Designing a nanobody against a Sigma-70 family sigma factor

How does a binder grip a surface where oily and charged side chains sit side by side? That is the problem posed by this mostly helical site on an RNA polymerase sigma factor of the Sigma-70 family, from Bacillota. Covering its leucines and aromatic rings also means approaching glutamates and lysines, which are costly to strip of water.

The target sequence is: MTAKDYLNRPFILNNKINDKLIKLECYKELSTSVSSPSFEEKFSGTRNLEPPFVRYLGKISDLEEEIKADYEQLEDMKKEIDAEIDKLEDPYEQLILRYRYLMFMPMNQIATKVHYTLRWTQRIHNRAIENFERVHPSSP

The starting nanobody sequence is: EVQLVESGGGVVQPGGSLRLSCVASRIDFSNNAMAWYRQTPGNQRDWLATIFNNGITIYADSVKGRFTVSRDNAKNTVYLQMNSLRPEDTALYYCRDMNYFYWGQGTLVTVSS

The predicted pose of the binder on its target:
């Protein structure tokens, strides 16, 4: 695992959480909807007496629990990475890695925040990645 | 500097209600999930509820139906409406930013006769 792959783990997990939030919204809407009866739904209904909202309550509950667990994992992951960033000597390298990988900020916004050009910010970022790899050769 | 400031704690009788507030500063509030936790002495902080930037909410089983979380993005504020309070709800209540995982200082809620 490269240093970039390691540092990108919170972003990947955050995307998975967002996907689950979309699914959760869908299930909550379905649990309150009265869908038009279909031939398949009527046939299935004679063998399944549960109302539509009961069918989705278990799915909603499971998904809420998953999202909660994912946020706990995200927190642990960000704390781990923050502690590894702290090992860098240069405060600007630390700051840029935090903005990029813990706050999910694009490089042009980071450049504005640190009052550097985009090109110079990208150079510091690349140096930060190299120094991160050197301090943590077994971690990524 | 990021600040989360909770308020609205106090002493209330069993069965009573309280509304807690948390004002956030210097974070991108409208794009953050916000959460409430509580802590009793000698224990870890317990998660209670989360409200996401799109308004979806999730709750711990222990508070479902009694507590309601809401947000006002114009005021950078998250709220916790607590109803039907019980003595076991006595705790220090914290709000939390779920992007950067900062904590507030907490507000004390005491439920006693």
């Amino acid at each position: 695992m490269t240093a970039k792959d390691y540092l990108n783990r919170p972003f990947i997990l955050n995307n998975k959480i967002n996907d689950k939030l979309i699914k959760l919204e869908c299930y909550k809407e379905l649990s309150t909807s009265v869908s038009s009866p279909s031939f398949e739904e009527k046939f299935s209904g004679t063998r399944n007496l549960e109302p539509p909202f009961v069918r989705y309550l278990g799915k909603i509950s499971d998904l809420e629990e998953e999202i909660k667990a994912d946020y706990e994992q995200l927190e642990d992951m960000k704390k781990e990475i923050d502690a590894e960033i702290d090992k860098l000597e240069d405060p600007y390298e630390q700051l840029i890695l935090r903005y990029r990988y813990l706050m999910f900020m694009p490089m042009n916004q980071i450049a504005t925040k640190v009052h550097y050009t985009l090109r110079w910010t990208q150079r510091i970022h690349n140096r930060a990645i190299e120094n991160f790899e050197r301090v943590h050769p077994s971690s990524p | 500097e990021v600040q989360l400031v909770e308020s609205g704690g106090g002493v209330v009788q069993p069965g009573g209600s309280l509304r807690l507030s948390c004002v956030a500063s210097r974070i991108d509030f409208s794009n953050n999930a916000m959460a409430w936790y509580r802590q009793t002495p000698g224990n870890q902080r317990d998660w209670l509820a989360t409200i996401f930037n799109n308004g979806i909410t999730i709750y711990a089983d222990s508070v479902k139906g009694r507590f309601t979380v809401s947000r006002d993005n114009a005021k950078n504020t998250v709220y916790l409406q607590m109803n039907s309070l019980r003595p076991e709800d006595t705790a220090l209540y914290y709000c939390r930013d779920m992007n950067y995982f900062y904590w507030g200082q907490g507000t004390l809620v005491t439920v006693s006769s």

All structures here are computed, and each substitution's effect is inferred from the modelled interface rather than measured. Residues are numbered sequentially along each chain, not by an antibody scheme. Each step makes one substitution in the current lead, the best nanobody so far.

Is it true that I58S, in CDR2, leaves binding unaffected?

Result: No, predicted binding drops sharply, and the starting design remains the current lead. The binder's I58 rests against target E64, whereas the serine variant cannot be placed on the target with confidence. A small polar side chain probably covers too little of this surface.

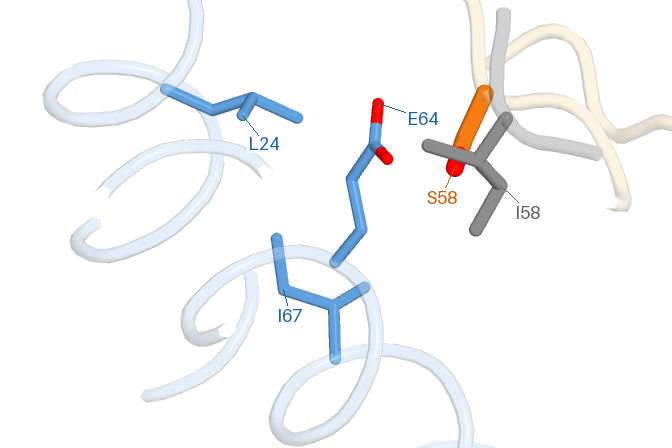
I58S beside target L24, E64 and I67, with the old side chain gray, the new one orange and target residues blue. Throughout, dashed lines are the polar contacts of just the one model drawn; only those that persist from model to model count as bonds in the text.

What does I58M do to affinity for the target?

Result: It raises predicted affinity, and M58 is carried forward. Where isoleucine meets target E64, methionine also reaches I67 and K68. Its longer, unbranched chain plausibly settles along the helix, where even charged residues offer hydrocarbon stems to lean on.

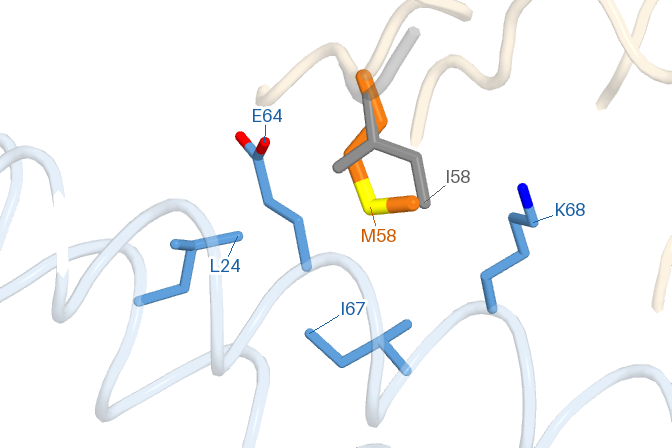
I58M beside target L24, E64, I67 and K68.

Is N99F, in CDR3, favourable or unfavourable for binding?

Result: Favourable in the prediction, so F99 joins the current lead. The backbone hydrogen bond to target K78 survives, and the new ring lies against target M103 and F104. The gain likely comes from covering a hydrophobic patch that asparagine leaves unused.

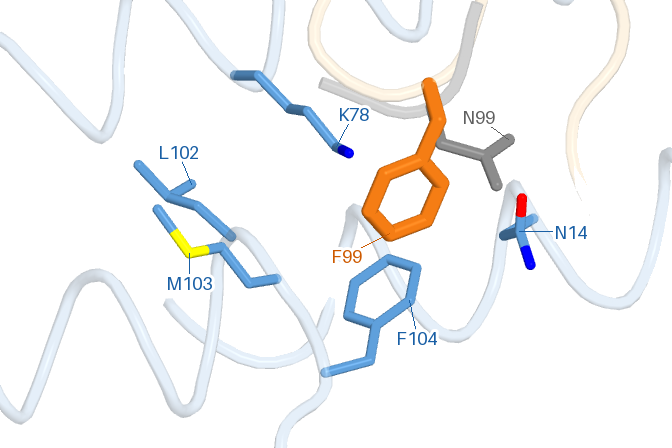
N99F beside target N14, K78, L102, M103 and F104.

Is F101K, also in CDR3, a gain, a loss or neutral for binding?

Result: A large predicted loss, so F101 stays. Its ring nestles among target Y71, L74, E75 and K78, while the lysine variant has no reliable docked arrangement. Although E75 offers an opposite charge, that apparently cannot replace a broad nonpolar contact.

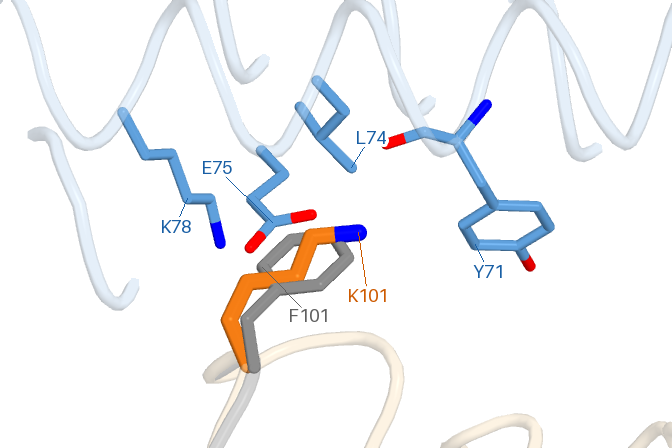
F101K laid onto the earlier design's pose, with target Y71, L74, E75 and K78.

Would M58P be preferred over the current lead for engaging the target?

Result: No, the current lead is predicted to bind far better. In it, M58 touches target E64 and K68, but with proline the binder's placement becomes uncertain. Proline lacks methionine's reach and restricts the backbone, and either could be responsible.

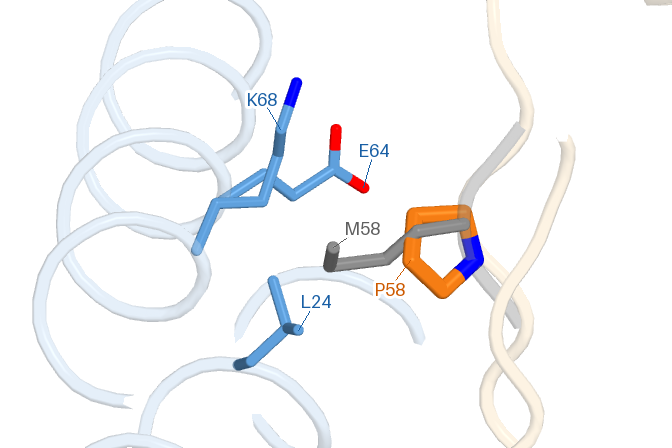
M58P laid onto the earlier design's pose, with target L24, E64 and K68.

Is it true that F101L leaves binding unaffected?

Result: No, predicted binding falls steeply, and the substitution is discarded. Phenylalanine's fit against target Y71, L74, E75 and K78 gives way to a complex too uncertain to interpret. Leucine is oily too, which suggests that hydrophobicity alone is insufficient here.

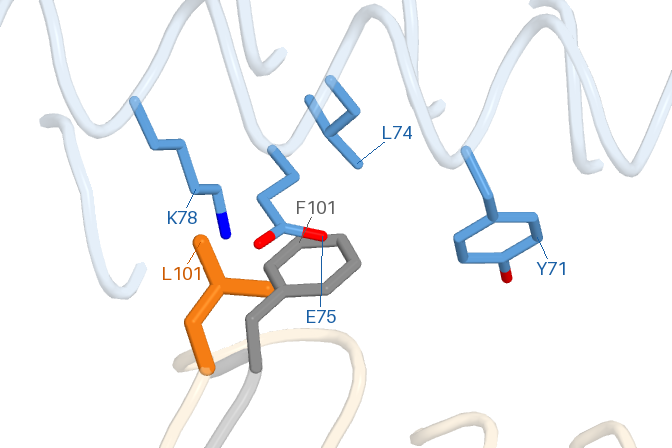
F101L beside target Y71, L74, E75 and K78.

What does F52L, in CDR2, do to affinity?

Result: It greatly lowers predicted affinity, so F52 is kept. The ring spans target L21, I67 and Y71, whereas leucine retains only L21. The smaller side chain seems unable to bridge this hydrophobic cluster.

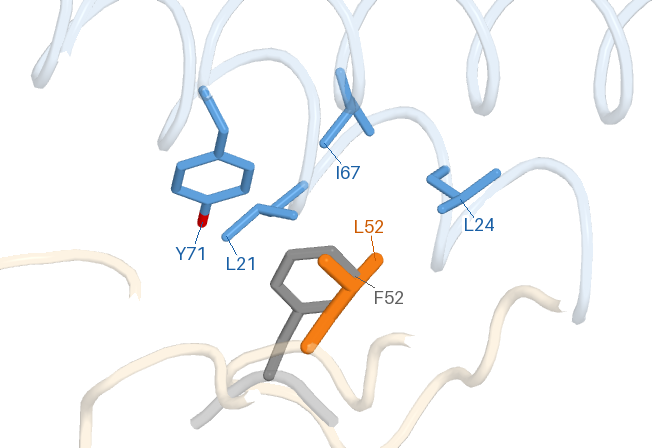
F52L beside target L21, L24, I67 and Y71.

Is F101M favourable or unfavourable for binding?

Result: Strongly unfavourable as modelled, and the current lead stands. Without the ring that meets target Y71, L74, E75 and K78, no dependable binding geometry emerges. Methionine offers length and flexibility, but this spot probably needs a flat, rigid face.

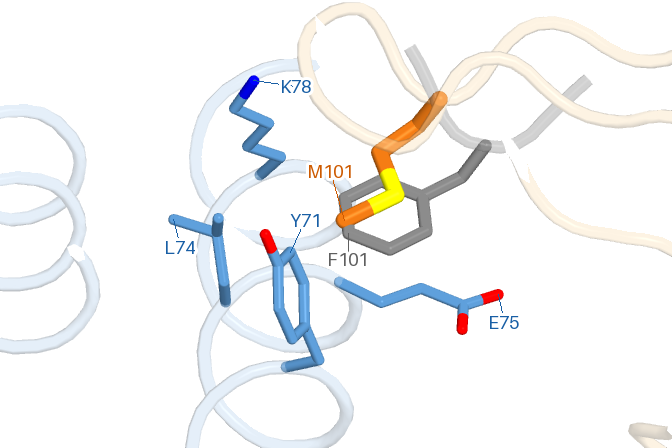
F101M beside target Y71, L74, E75 and K78.

Is R96K, in CDR3, a gain, a loss or neutral for binding?

Result: A predicted gain, and K96 joins M58 and F99 in the current lead. Arginine and lysine each form a salt bridge with target E75, pairing a positive charge with its carboxylate. The contacts do not explain why lysine does better.

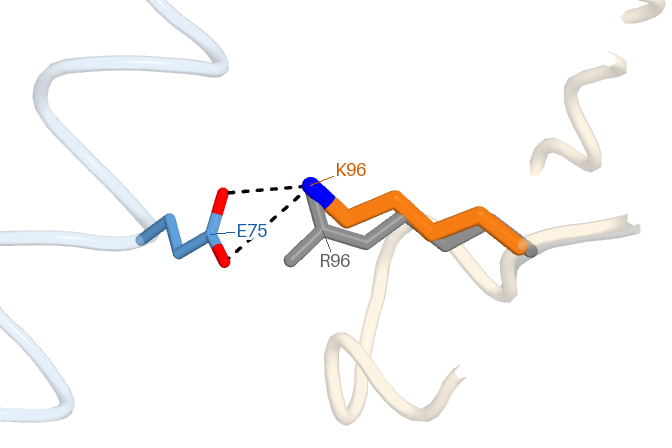
R96K beside target E75.

Would N54R, in CDR2, be preferred over the current lead?

Result: No, the two are expected to bind about equally, so N54 stays. Asparagine only grazes target L21 and E25, while arginine forms a salt bridge with E25. The cost of shedding water and ordering a long side chain may cancel that attraction.

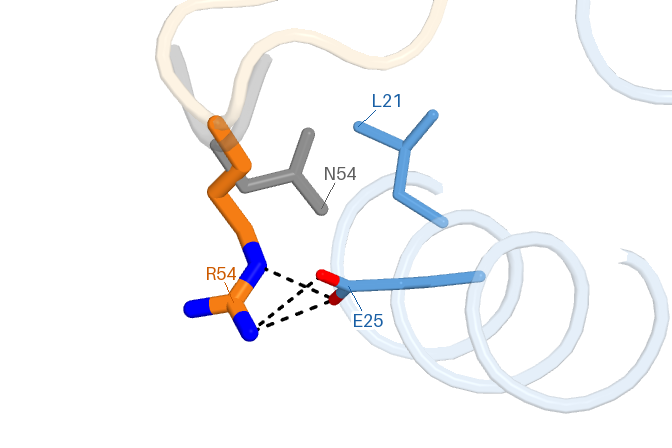
N54R beside target L21 and E25.

Is it true that M58W leaves binding unaffected?

Result: No, predicted binding is much weaker, and M58 is retained. In the current lead, methionine lies against target L24, E64 and I67. Tryptophan keeps E64 and I67 and adds a hydrogen bond to E64, but loses L24.

Elsewhere, binder W47 leaves target K68, binder T57 loses its backbone hydrogen bond to target K28, and binder F99 trades target M103 for N14. Binder N54 gains a hydrogen bond to the backbone of target L21. Such scattered changes suggest that the bulky ring shifts the whole nanobody.

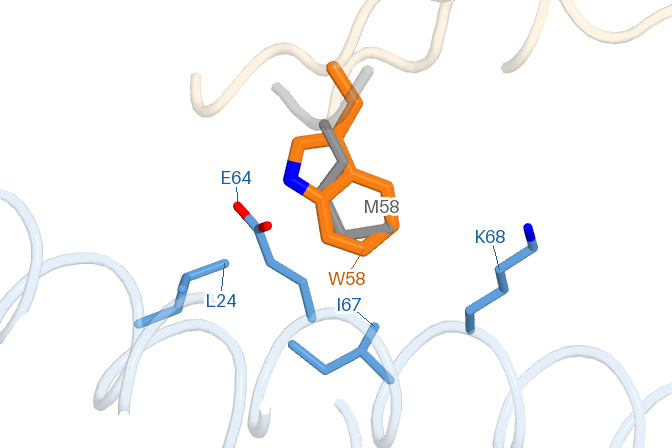
M58W beside target L24, E64, I67 and K68.

What does N54I do to affinity?

Result: It leaves predicted affinity essentially unchanged, and the current lead keeps N54. Like asparagine, isoleucine merely brushes target L21 and E25, so it presumably buries too little surface to matter.

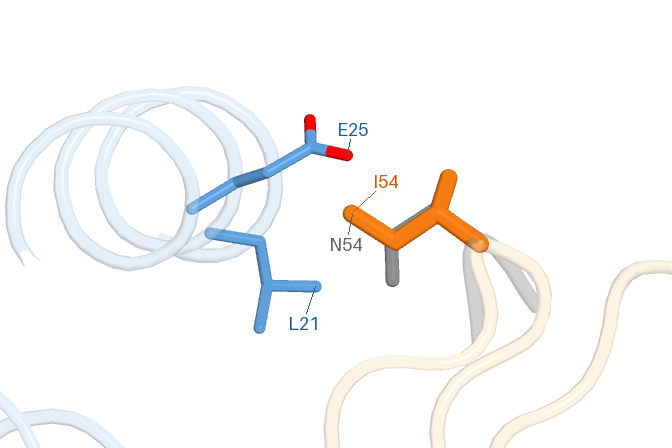
N54I beside target L21 and E25.

Is F99L favourable or unfavourable for binding?

Result: Unfavourable in the prediction, so F99 remains. Leucine preserves the backbone hydrogen bond to target K78 and the contact with F104, but lets go of M103. Binder M58 also loses touch with target L24 and I67. The larger ring probably covers its patch more fully and may help seat the rest of the binder.

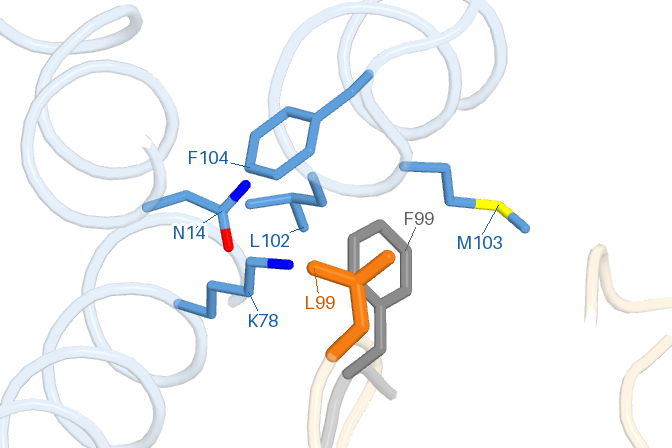
F99L beside target N14, K78, L102, M103 and F104.

Is F101G a gain, a loss or neutral for binding?

Result: A large predicted loss, and the current lead is unchanged. Glycine has no side chain to set against target Y71, L74, E75 and K78, and it makes no lasting contact. Binder A33 now meets target Y71, and binder I56 moves from target L24 and K28 to L21, as though the nanobody resettles around the gap.

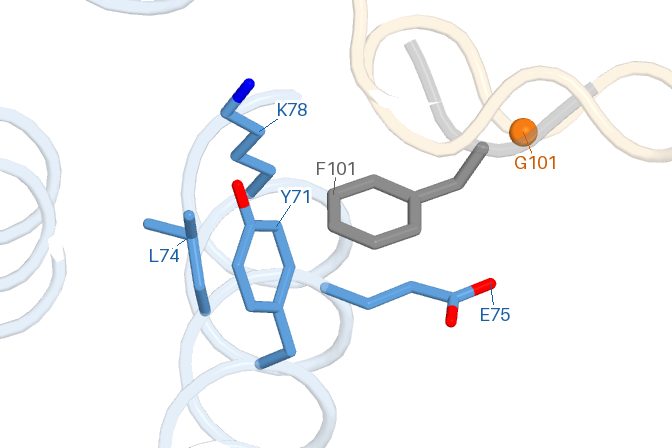
F101G beside target Y71, L74, E75 and K78.

Would M58D be preferred over the current lead?

Result: No, the current lead is predicted to bind far better and is kept. Methionine covers target L24, E64 and I67, while the aspartate variant finds no convincing placement. A short, negative side chain is probably repelled by E64 and poorly suited to its oily neighbours.

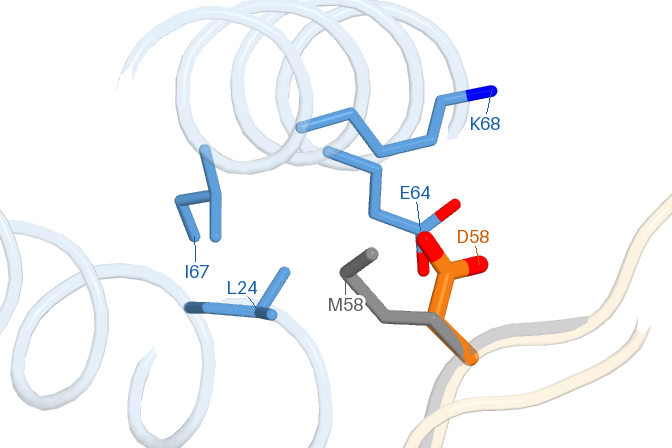
M58D laid onto the earlier design's pose, with target L24, E64, I67 and K68.

The best design overall carries I58M, R96K and N99F. It is predicted to bind far better than the starting nanobody, and its interface is modelled with confidence.

Its sequence is: EVQLVESGGGVVQPGGSLRLSCVASRIDFSNNAMAWYRQTPGNQRDWLATIFNNGITMYADSVKGRFTVSRDNAKNTVYLQMNSLRPEDTALYYCKDMFYFYWGQGTLVTVSS

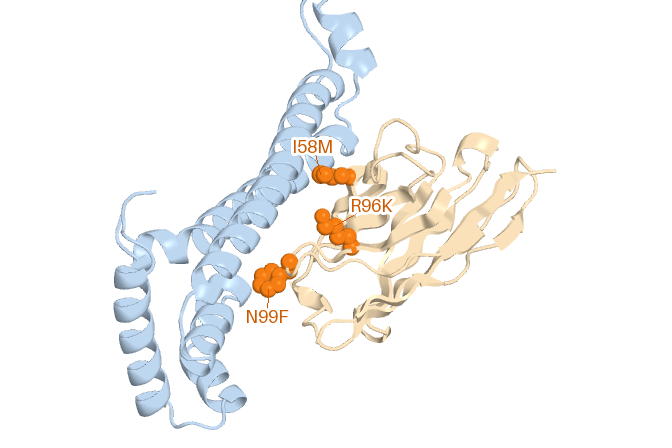
The whole final complex, with the target pale blue, the binder pale orange and the side chains that differ from the start as orange spheres.

What, then, does this target want from a binder? The predictions favour aromatic rings at binder positions 52, 99 and 101. F52 bridges target L21, I67 and Y71, F99 covers target M103 and F104, and F101 sits among target Y71, L74, E75 and K78. At binder position 58 they favour flexible, nonpolar methionine against target L24, E64 and I67, and at 96 they prefer lysine to arginine opposite target E75. Binder W47, I56, T57, M98 and Y100 complete the modelled interface, though their preferences are untested.

The predictions argue against replacing any of those phenylalanines with leucine, and against lysine, methionine or glycine at binder position 101. At 58, they disfavour small polar serine, acidic aspartate, rigid proline and bulky tryptophan. Binder position 54 accepts arginine or isoleucine with no clear benefit, a reminder that a new salt bridge or extra hydrophobicity need not improve predicted binding.